Changing a minibinder against an aldehyde-activating protein

The target is an aldehyde-activating protein from Alphaproteobacteria, or possibly one domain of it.

Target sequence: MTRKAHCCCGACSIEVEGDPVLNAVCHCGNCKRRTGSAFGWSAYFADERVTARAGDFGLYEITGANPQQRWFCAACGTTLLWKADAWPARTGVAGGCFTEIPLPEPTATVSNNGRCAWLGLPGDWRTAL

Starting binder: NMKKVAEEFSPTALRLIRARVPGGEKLTDEELVEKYARMQLGPSPDPEFDAQIVLAQVPHEYQ

This is the structural model for those sequences.
């Protein structure tokens, strides 16, 4: 199944084939700051499942102990995808940006020490602190 | 097979995890990954799934 994630303005998109290898919600401070939301939805695909990328992306490069690259729409600022040296064979994609053909429900929730106290999630998700 | 699972961890991921595990400098990669997964997730019938969860968490926690 082919799915497209796109930015707020529609100028940038990423196309994937199949389901993510990991479909997770993350409560760490960095995910909250990146999204301006209670958590980030991080969908990881095998790199070979990322079949297209379109539009003019800016790059936010994180250097230091945990190198990463975040690609965002140069026009509207939506972060669509990221790569990290820590998991080099995978591409992270913003799960909420798949609005036409949505992703399946997440299977995991991570960094739960940061979870907002008012947020409840399904109990059958694999839970990491 | 924890050796096979540990091989999916990049040198960057292993270095970051080793720094967070008590006594991690004395552990093999296989021992390190198993211990860290137990710390983060608890007992698991699916070590391959747990390894992916740990790998996904590392990029987000260590910025």
């Amino acid at each position: 199944m082919t799915r497209k994630a796109h930015c707020c303005c529609g100028a940038c998109s990423i196309e994937v084939e199949g389901d993510p290898v990991l479909n997770a919600v993350c409560h760490c401070g960095n995910c909250k700051r990146r999204t301006g939301s209670a958590f980030g939805w991080s969908a990881y695909f095998a790199d070979e499942r990322v079949t297209a990328r379109a539009g003019d992306f800016g790059l936010y490069e994180i250097t230091g102990a945990n190198p990463q690259q975040r690609w965002f729409c140069a026009a509207c600022g939506t972060t669509l995808l990221w790569k990290a040296d820590a998991w080099p064979a995978r591409t992270g994609v913003a799960g909420g940006c798949f609005t036409e053909i949505p992703l399946p429900e997440p299977t995991a929730t991570v960094s739960n020490n940061g979870r907002c106290a008012w947020l409840g999630l399904p109990g059958d998700w694999r839970t990491a602190l | 097979n924890m050796k096979k699972v540990a091989e999916e961890f990049s040198p960057t991921a292993l270095r970051l995890i080793r720094a967070r595990v008590p006594g991690g400098e004395k552990l093999t990669d296989e021992e390190l990954v198993e211990k860290y997964a137990r710390m983060q997730l608890g007992p698991s019938p699916d070590p391959e799934f747990d390894a992916q969860i740990v790998l996904a968490q590392v990029p987000h926690e260590y910025q």

All structures and binding effects described here are computed, not measured.

1. Provided the binder's serine 44 goes to alanine, its hold on the target is predicted to loosen. This loop serine only grazes target Arg126, and the variant cannot be placed reliably, so the contacts offer little explanation.

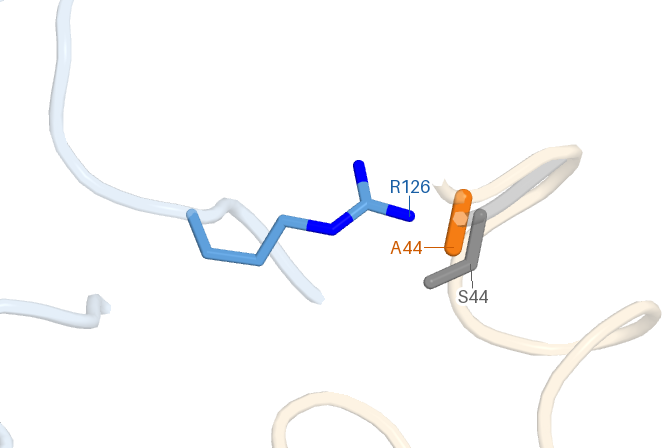
Serine 44 to alanine beside target Arg126, with the old side chain gray, the new one orange and target residues blue. Throughout, dashed lines are the polar contacts of just the one model drawn; the description keeps to bonds found in a majority of the models.

2. Should serine 10 become isoleucine, recognition of the target is expected to deteriorate. The serine hydrogen-bonds to the backbone of target Asp85 and Ala86 and rests against Pro88. The variant's position is uncertain, but a bulkier side chain with no hydroxyl is probably a poor partner for that backbone.

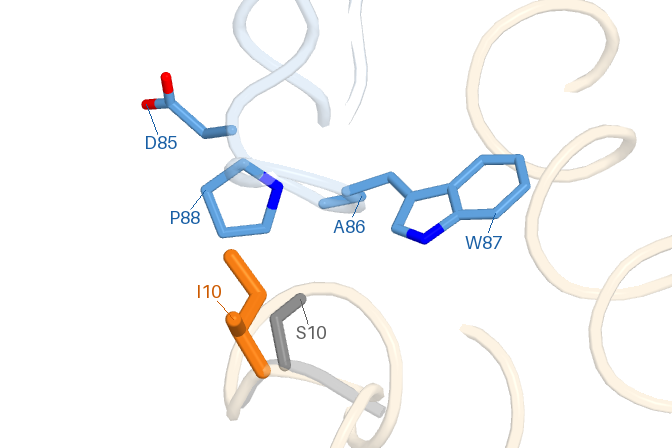
Serine 10 to isoleucine, with target Asp85, Ala86, Trp87 and Pro88.

3. Proline 43 to isoleucine is predicted to bind more loosely than the current lead. The proline's backbone hydrogen-bonds to target Arg126, and its ring may hold the loop in shape for that bond. The variant has no dependable binding geometry to test the idea against.

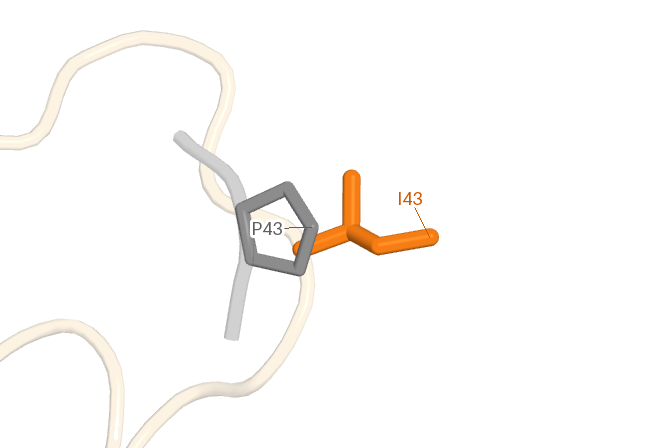
Proline 43 to isoleucine, overlaid on the earlier design's pose.

4. With leucine 16 to methionine and histidine 60 to proline, predicted binding worsens sharply. Leu16 lies against target Ala65 and Asn66, while His60 nestles among target Cys26, Cys31 and Trp82 and hydrogen-bonds to Asn30, Ser42 and Tyr44. Proline cannot make histidine's side-chain bonds, but the model finds no convincing placement and neither change can be blamed alone.

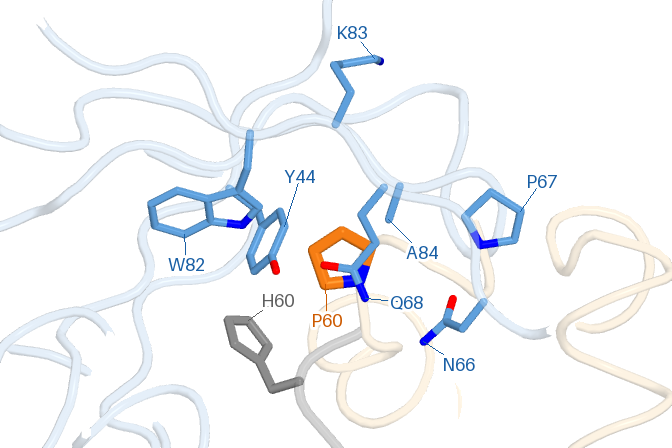
Histidine 60 to proline, overlaid on the earlier pose, near target Tyr44, Asn66, Gln68 and Trp82.

5. Provided arginine 15 goes to glycine, the modelled hold loosens. The arginine hydrogen-bonds to the backbone of target Ala65, whereas glycine makes no lasting contact. Glycine may also destabilize the binder's second helix, where it sits.

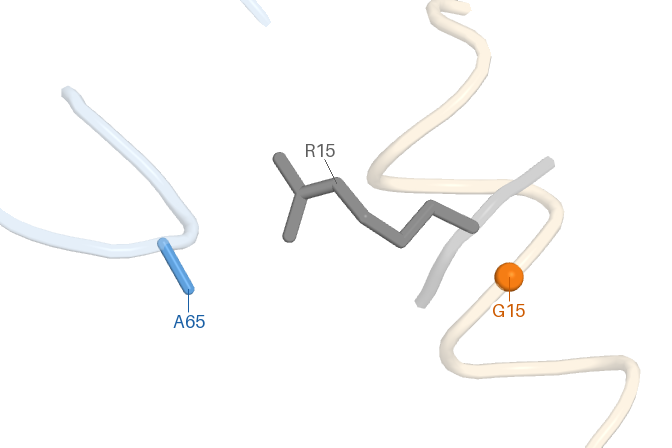
Arginine 15 to glycine, with target Ala65.

6. Should isoleucine 53 become valine, recognition is predicted to improve, and this variant becomes the current lead. Valine, in the fourth helix, still packs against target Ala108 and Arg126, and binder Phe49 and Gln52 now reach target Leu22. A few other contacts lapse, but the smaller side chain may let the helix settle better.

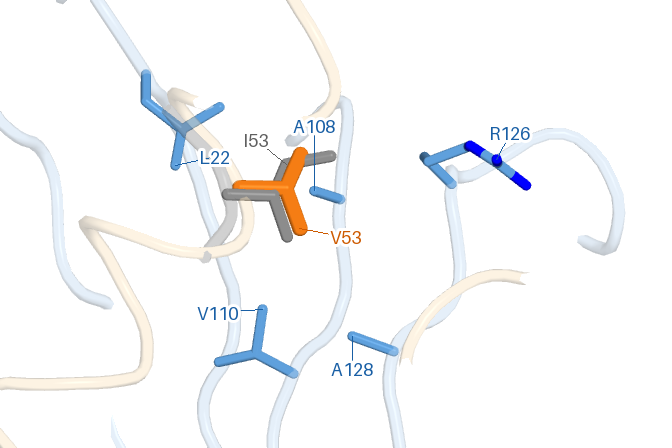
Isoleucine 53 to valine, with target Leu22, Ala108, Val110 and Arg126.

7. Glutamine 52 to arginine is predicted to bind far more loosely than the current lead. The glutamine lies against target Leu22 and Trp87. Arginine would bring positive charge near target Arg90, but the variant cannot be positioned with confidence, so the cause is unresolved.

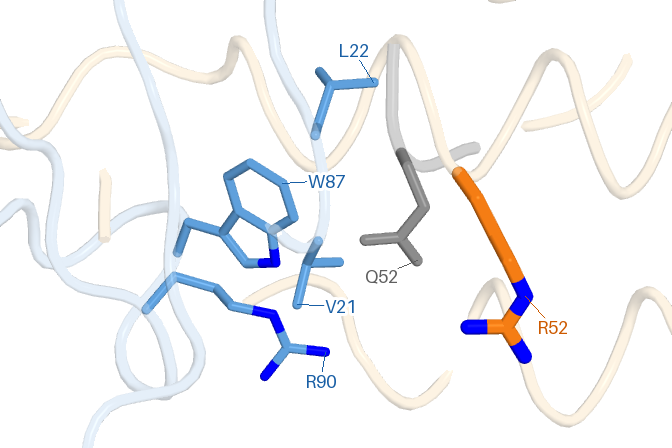
Glutamine 52 to arginine, overlaid on the earlier pose, with target Val21, Leu22, Trp87 and Arg90.

8. With leucine 16 to serine, computed binding worsens greatly. Leucine covers target Ala65 and Asn66, while serine merely brushes Asn66, and binder Val58 loses its backbone hydrogen bond to that residue. Leucine's nonpolar bulk seems to help seat this target loop.

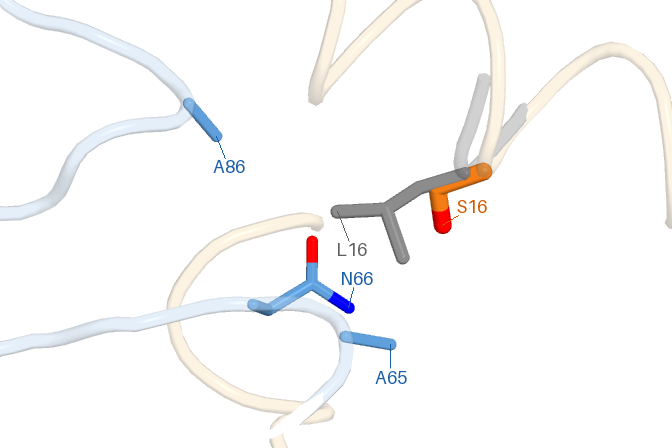
Leucine 16 to serine, with target Ala65, Asn66 and Ala86.

9. Provided leucine 16 goes to glutamate and glutamine 57 to arginine, the hold is expected to loosen greatly. Both changes add charge, one at the leucine's packing site and the other where Gln57 touches target Val110 and hydrogen-bonds to Ser111. No reliable complex emerges, and their effects cannot be separated.

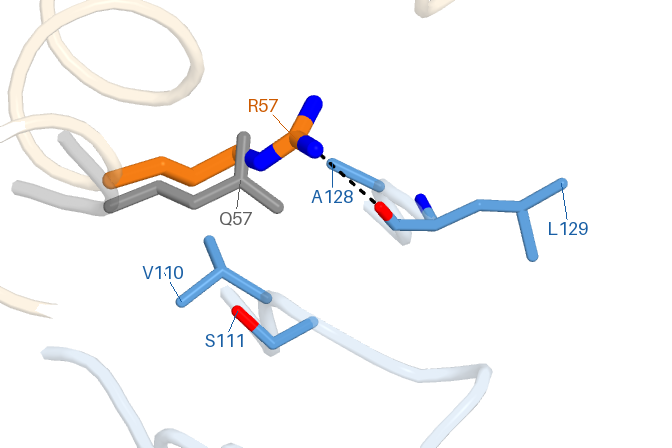
Glutamine 57 to arginine, with target Val110, Ser111, Ala128 and Leu129.

10. Should leucine 55 and histidine 60 both become valine, predicted recognition deteriorates badly. Val55 keeps the contact with target Trp87. Val60, however, lies against target Asn30 and Ile62, giving up the pocket at Cys26 and Cys31 and the bonds to Asn30 and Tyr44. That looks the likelier cause, although this step does not isolate it.

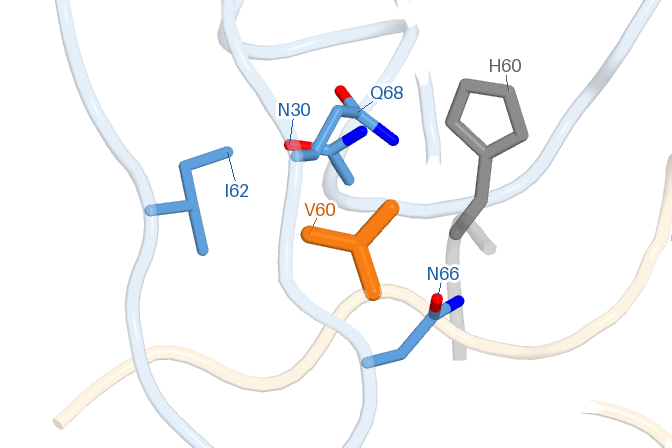
Histidine 60 to valine, with the old binder overlaid on the new pose, near target Asn30, Ile62, Asn66 and Gln68.

11. Proline 59 to alanine is predicted to bind more tightly and becomes the current lead. Alanine keeps the backbone hydrogen bond to target Gln68, though not the contacts with Asn66 and Ala84. Elsewhere, binder Glu8 gains a hydrogen bond to target Trp87 and a salt bridge to Arg90. Removing the rigid ring from the end of the fourth helix may let the whole binder reseat.

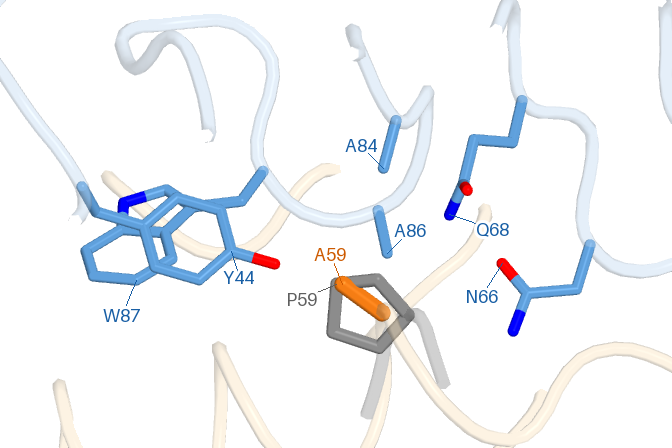
Proline 59 to alanine, with target Tyr44, Asn66, Gln68 and Ala84.

12. With leucine 41 to aspartate, predicted binding worsens sharply. Leucine lies along target Arg126, Thr127 and Ala128, with a backbone hydrogen bond to Arg126. Aspartate touches only Leu129 and forms no salt bridge with the arginine, and binder Glu8 loses its new bonds too. This stretch apparently favors nonpolar packing over added charge.

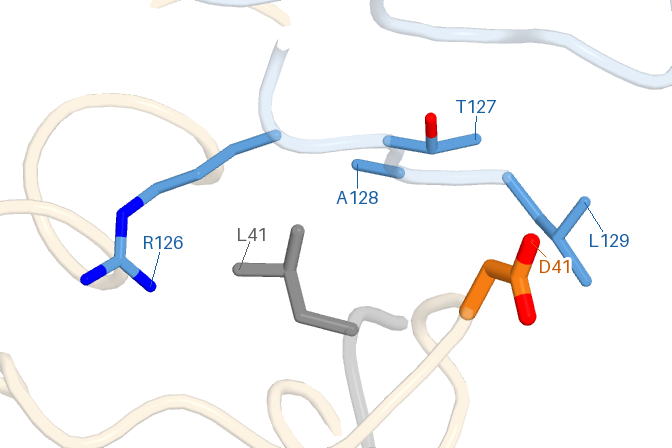
Leucine 41 to aspartate, with target Arg126, Thr127, Ala128 and Leu129.

13. Provided histidine 60 goes to serine, the predicted hold stays about the same, and the current lead is kept. Serine loses the packing against the target cysteines and the bond to Ser42, but retains the hydrogen bonds to Asn30 and Tyr44. Binder Ala56, Ala59 and Glu61 pick up contacts that may compensate. The histidine ring itself seems dispensable.

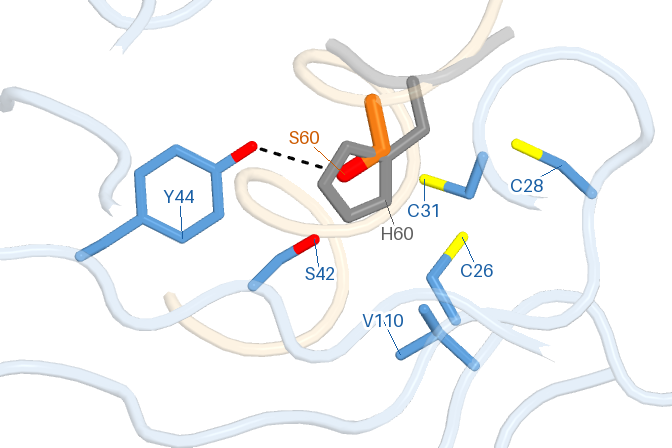
Histidine 60 to serine, with target Cys26, Cys31, Ser42 and Tyr44.

14. Should alanine 59 return to proline and histidine 60 become glutamine, recognition is expected to deteriorate greatly. Pro59 lacks the bond to target Gln68 and hardly reaches Asn66, while Gln60 keeps only the backbone bond to Asn30. The reversal undoes an earlier gain, and glutamine may fit the pocket poorly, but each one's share is unknown.

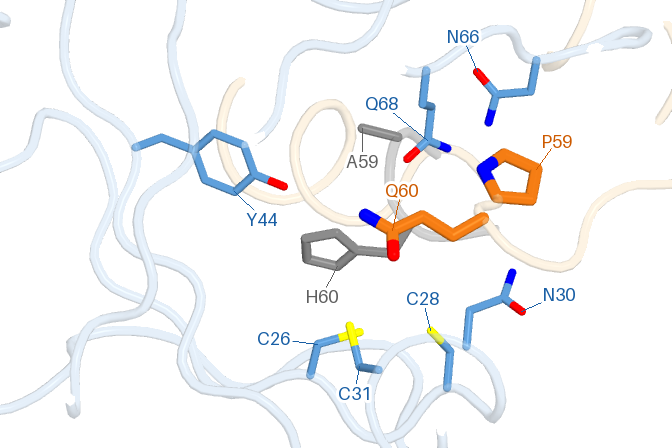
Alanine 59 to proline and histidine 60 to glutamine, with target Cys26, Asn30, Cys31, Tyr44, Asn66 and Gln68.

15. Alanine 59 to glutamate is predicted to bind more loosely than the current lead, despite making more contacts. Glutamate keeps the bond to target Gln68, hydrogen-bonds to Tyr44 and Trp82, and packs against Tyr44 and Ala84. Burying a charge may cost more than those bonds return, and binder His60 also loses its packing against Tyr44.

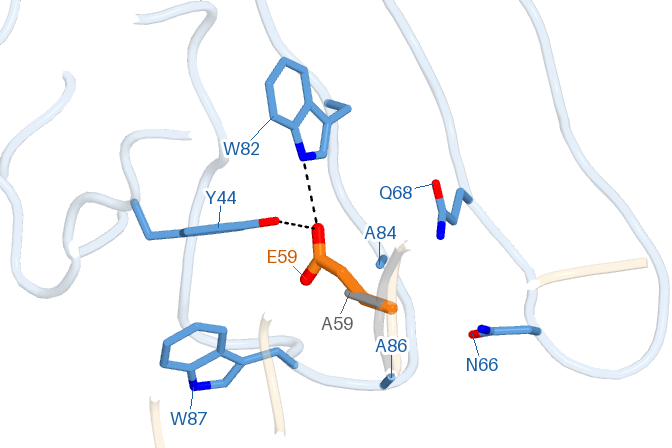
Alanine 59 to glutamate, with target Tyr44, Gln68, Trp82 and Ala84.

16. With alanine 59 to lysine, computed binding worsens greatly. The model gives no trustworthy arrangement in which to check the bond to target Gln68. Since both charges fare worse than alanine, the site probably prefers something small and neutral.

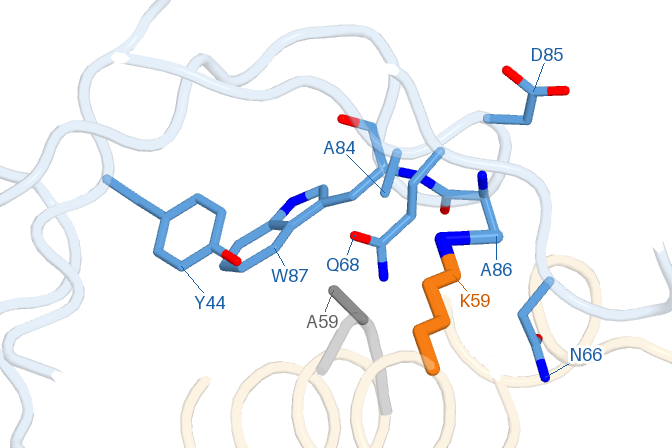
Alanine 59 to lysine, with target Tyr44, Gln68, Ala84 and Trp87.

17. Provided glutamine 52 goes to arginine, now on the Ala59 background, the hold is predicted to tighten, and this becomes the current lead. Arginine keeps the packing against target Trp87 despite the nearby like charge of Arg90. Binder Gly42 gains a backbone bond to target Arg126 and Leu55 reaches Ala86, while Thr12 and Gln40 lose contacts. Only position 59 differs from step 7, so the change seems to depend on context, though the contacts do not clearly show why.

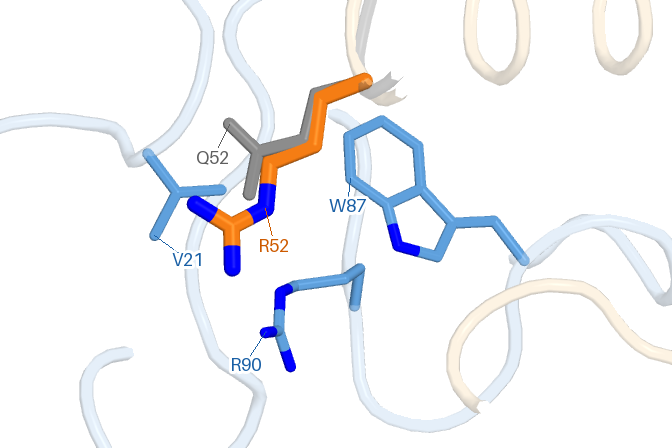
Glutamine 52 to arginine, with target Val21, Trp87 and Arg90.

18. Should glutamate 8 become glutamine, recognition is expected to continue essentially unaltered, and the current lead stays. The salt bridge to target Arg90 and the hydrogen bond to Trp87 disappear, while binder Thr12 and Gln40 regain their contacts. Either these compensate or Glu8's bonds contribute little.

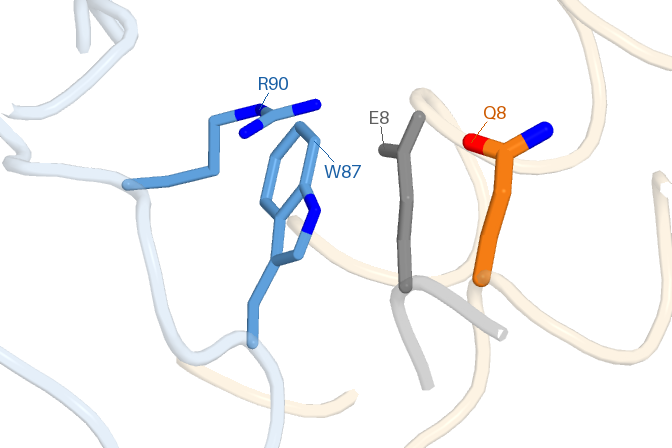
Glutamate 8 to glutamine, with target Trp87 and Arg90.

19. Histidine 60 to asparagine together with tyrosine 62 to lysine is predicted to bind more tightly, and both changes are kept. Asparagine preserves the hydrogen bonds to target Asn30, Ser42 and Tyr44 and the packing against Cys26 and Cys31. Lysine still lies against target Asn30 and Ile62 but drops the tyrosine's other contacts, including its bond to Arg70. Binder Thr12 and Gln40 re-engage here too. The contacts do not readily explain the gain, and neither change can take the credit alone.

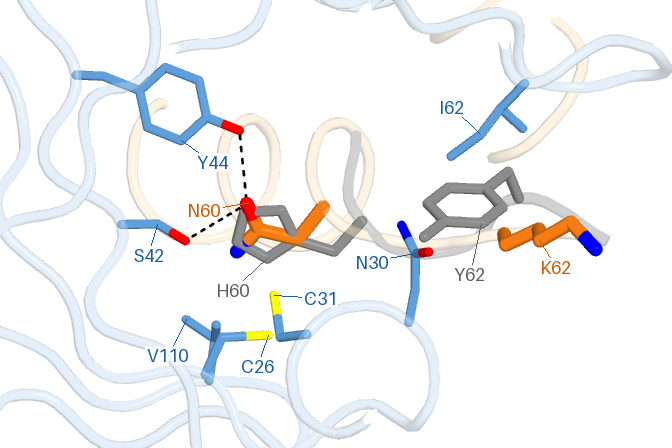
Histidine 60 to asparagine and tyrosine 62 to lysine, with target Cys26, Asn30, Cys31, Ser42, Tyr44 and Ile62.

The design from step 19 is the best overall, carrying Arg52, Val53, Ala59, Asn60 and Lys62. Its interface is modelled with confidence, and its predicted binding is far better than the starting binder's.

Final binder: NMKKVAEEFSPTALRLIRARVPGGEKLTDEELVEKYARMQLGPSPDPEFDARVVLAQVANEKQ

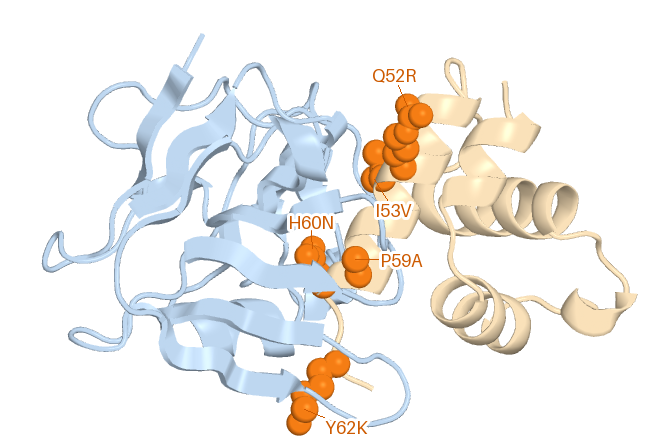
The final complex, with the target pale blue, the binder pale orange and side chains that differ from the start as orange spheres.

The predictions favor an interface built around the binder's fourth helix. Position 60 suits a polar side chain that hydrogen-bonds to target Tyr44, as histidine, serine and asparagine all do. Proline, valine and glutamine there appear only in paired changes, all unfavorable. Position 59 does best with small, neutral alanine, and position 53 with compact, nonpolar valine against target Ala108. Arginine at 52 can lie against target Trp87, but helps only in the design that already has Ala59.

Around that helix, the predictions favor keeping Ser10 for its hydrogen bonds to the target backbone, Leu16 against target Asn66, and Leu41 and Pro43 by target Arg126. That arginine also forms a salt bridge with binder Asp50, which is never varied. Arg15 and Ser44 are worth retaining despite their sparse contacts, whereas the charge at position 8 appears optional. The changes to avoid are charge at 59, small polar or acidic replacements for the leucines at 16 and 41, bulk at 10 and glycine at 15.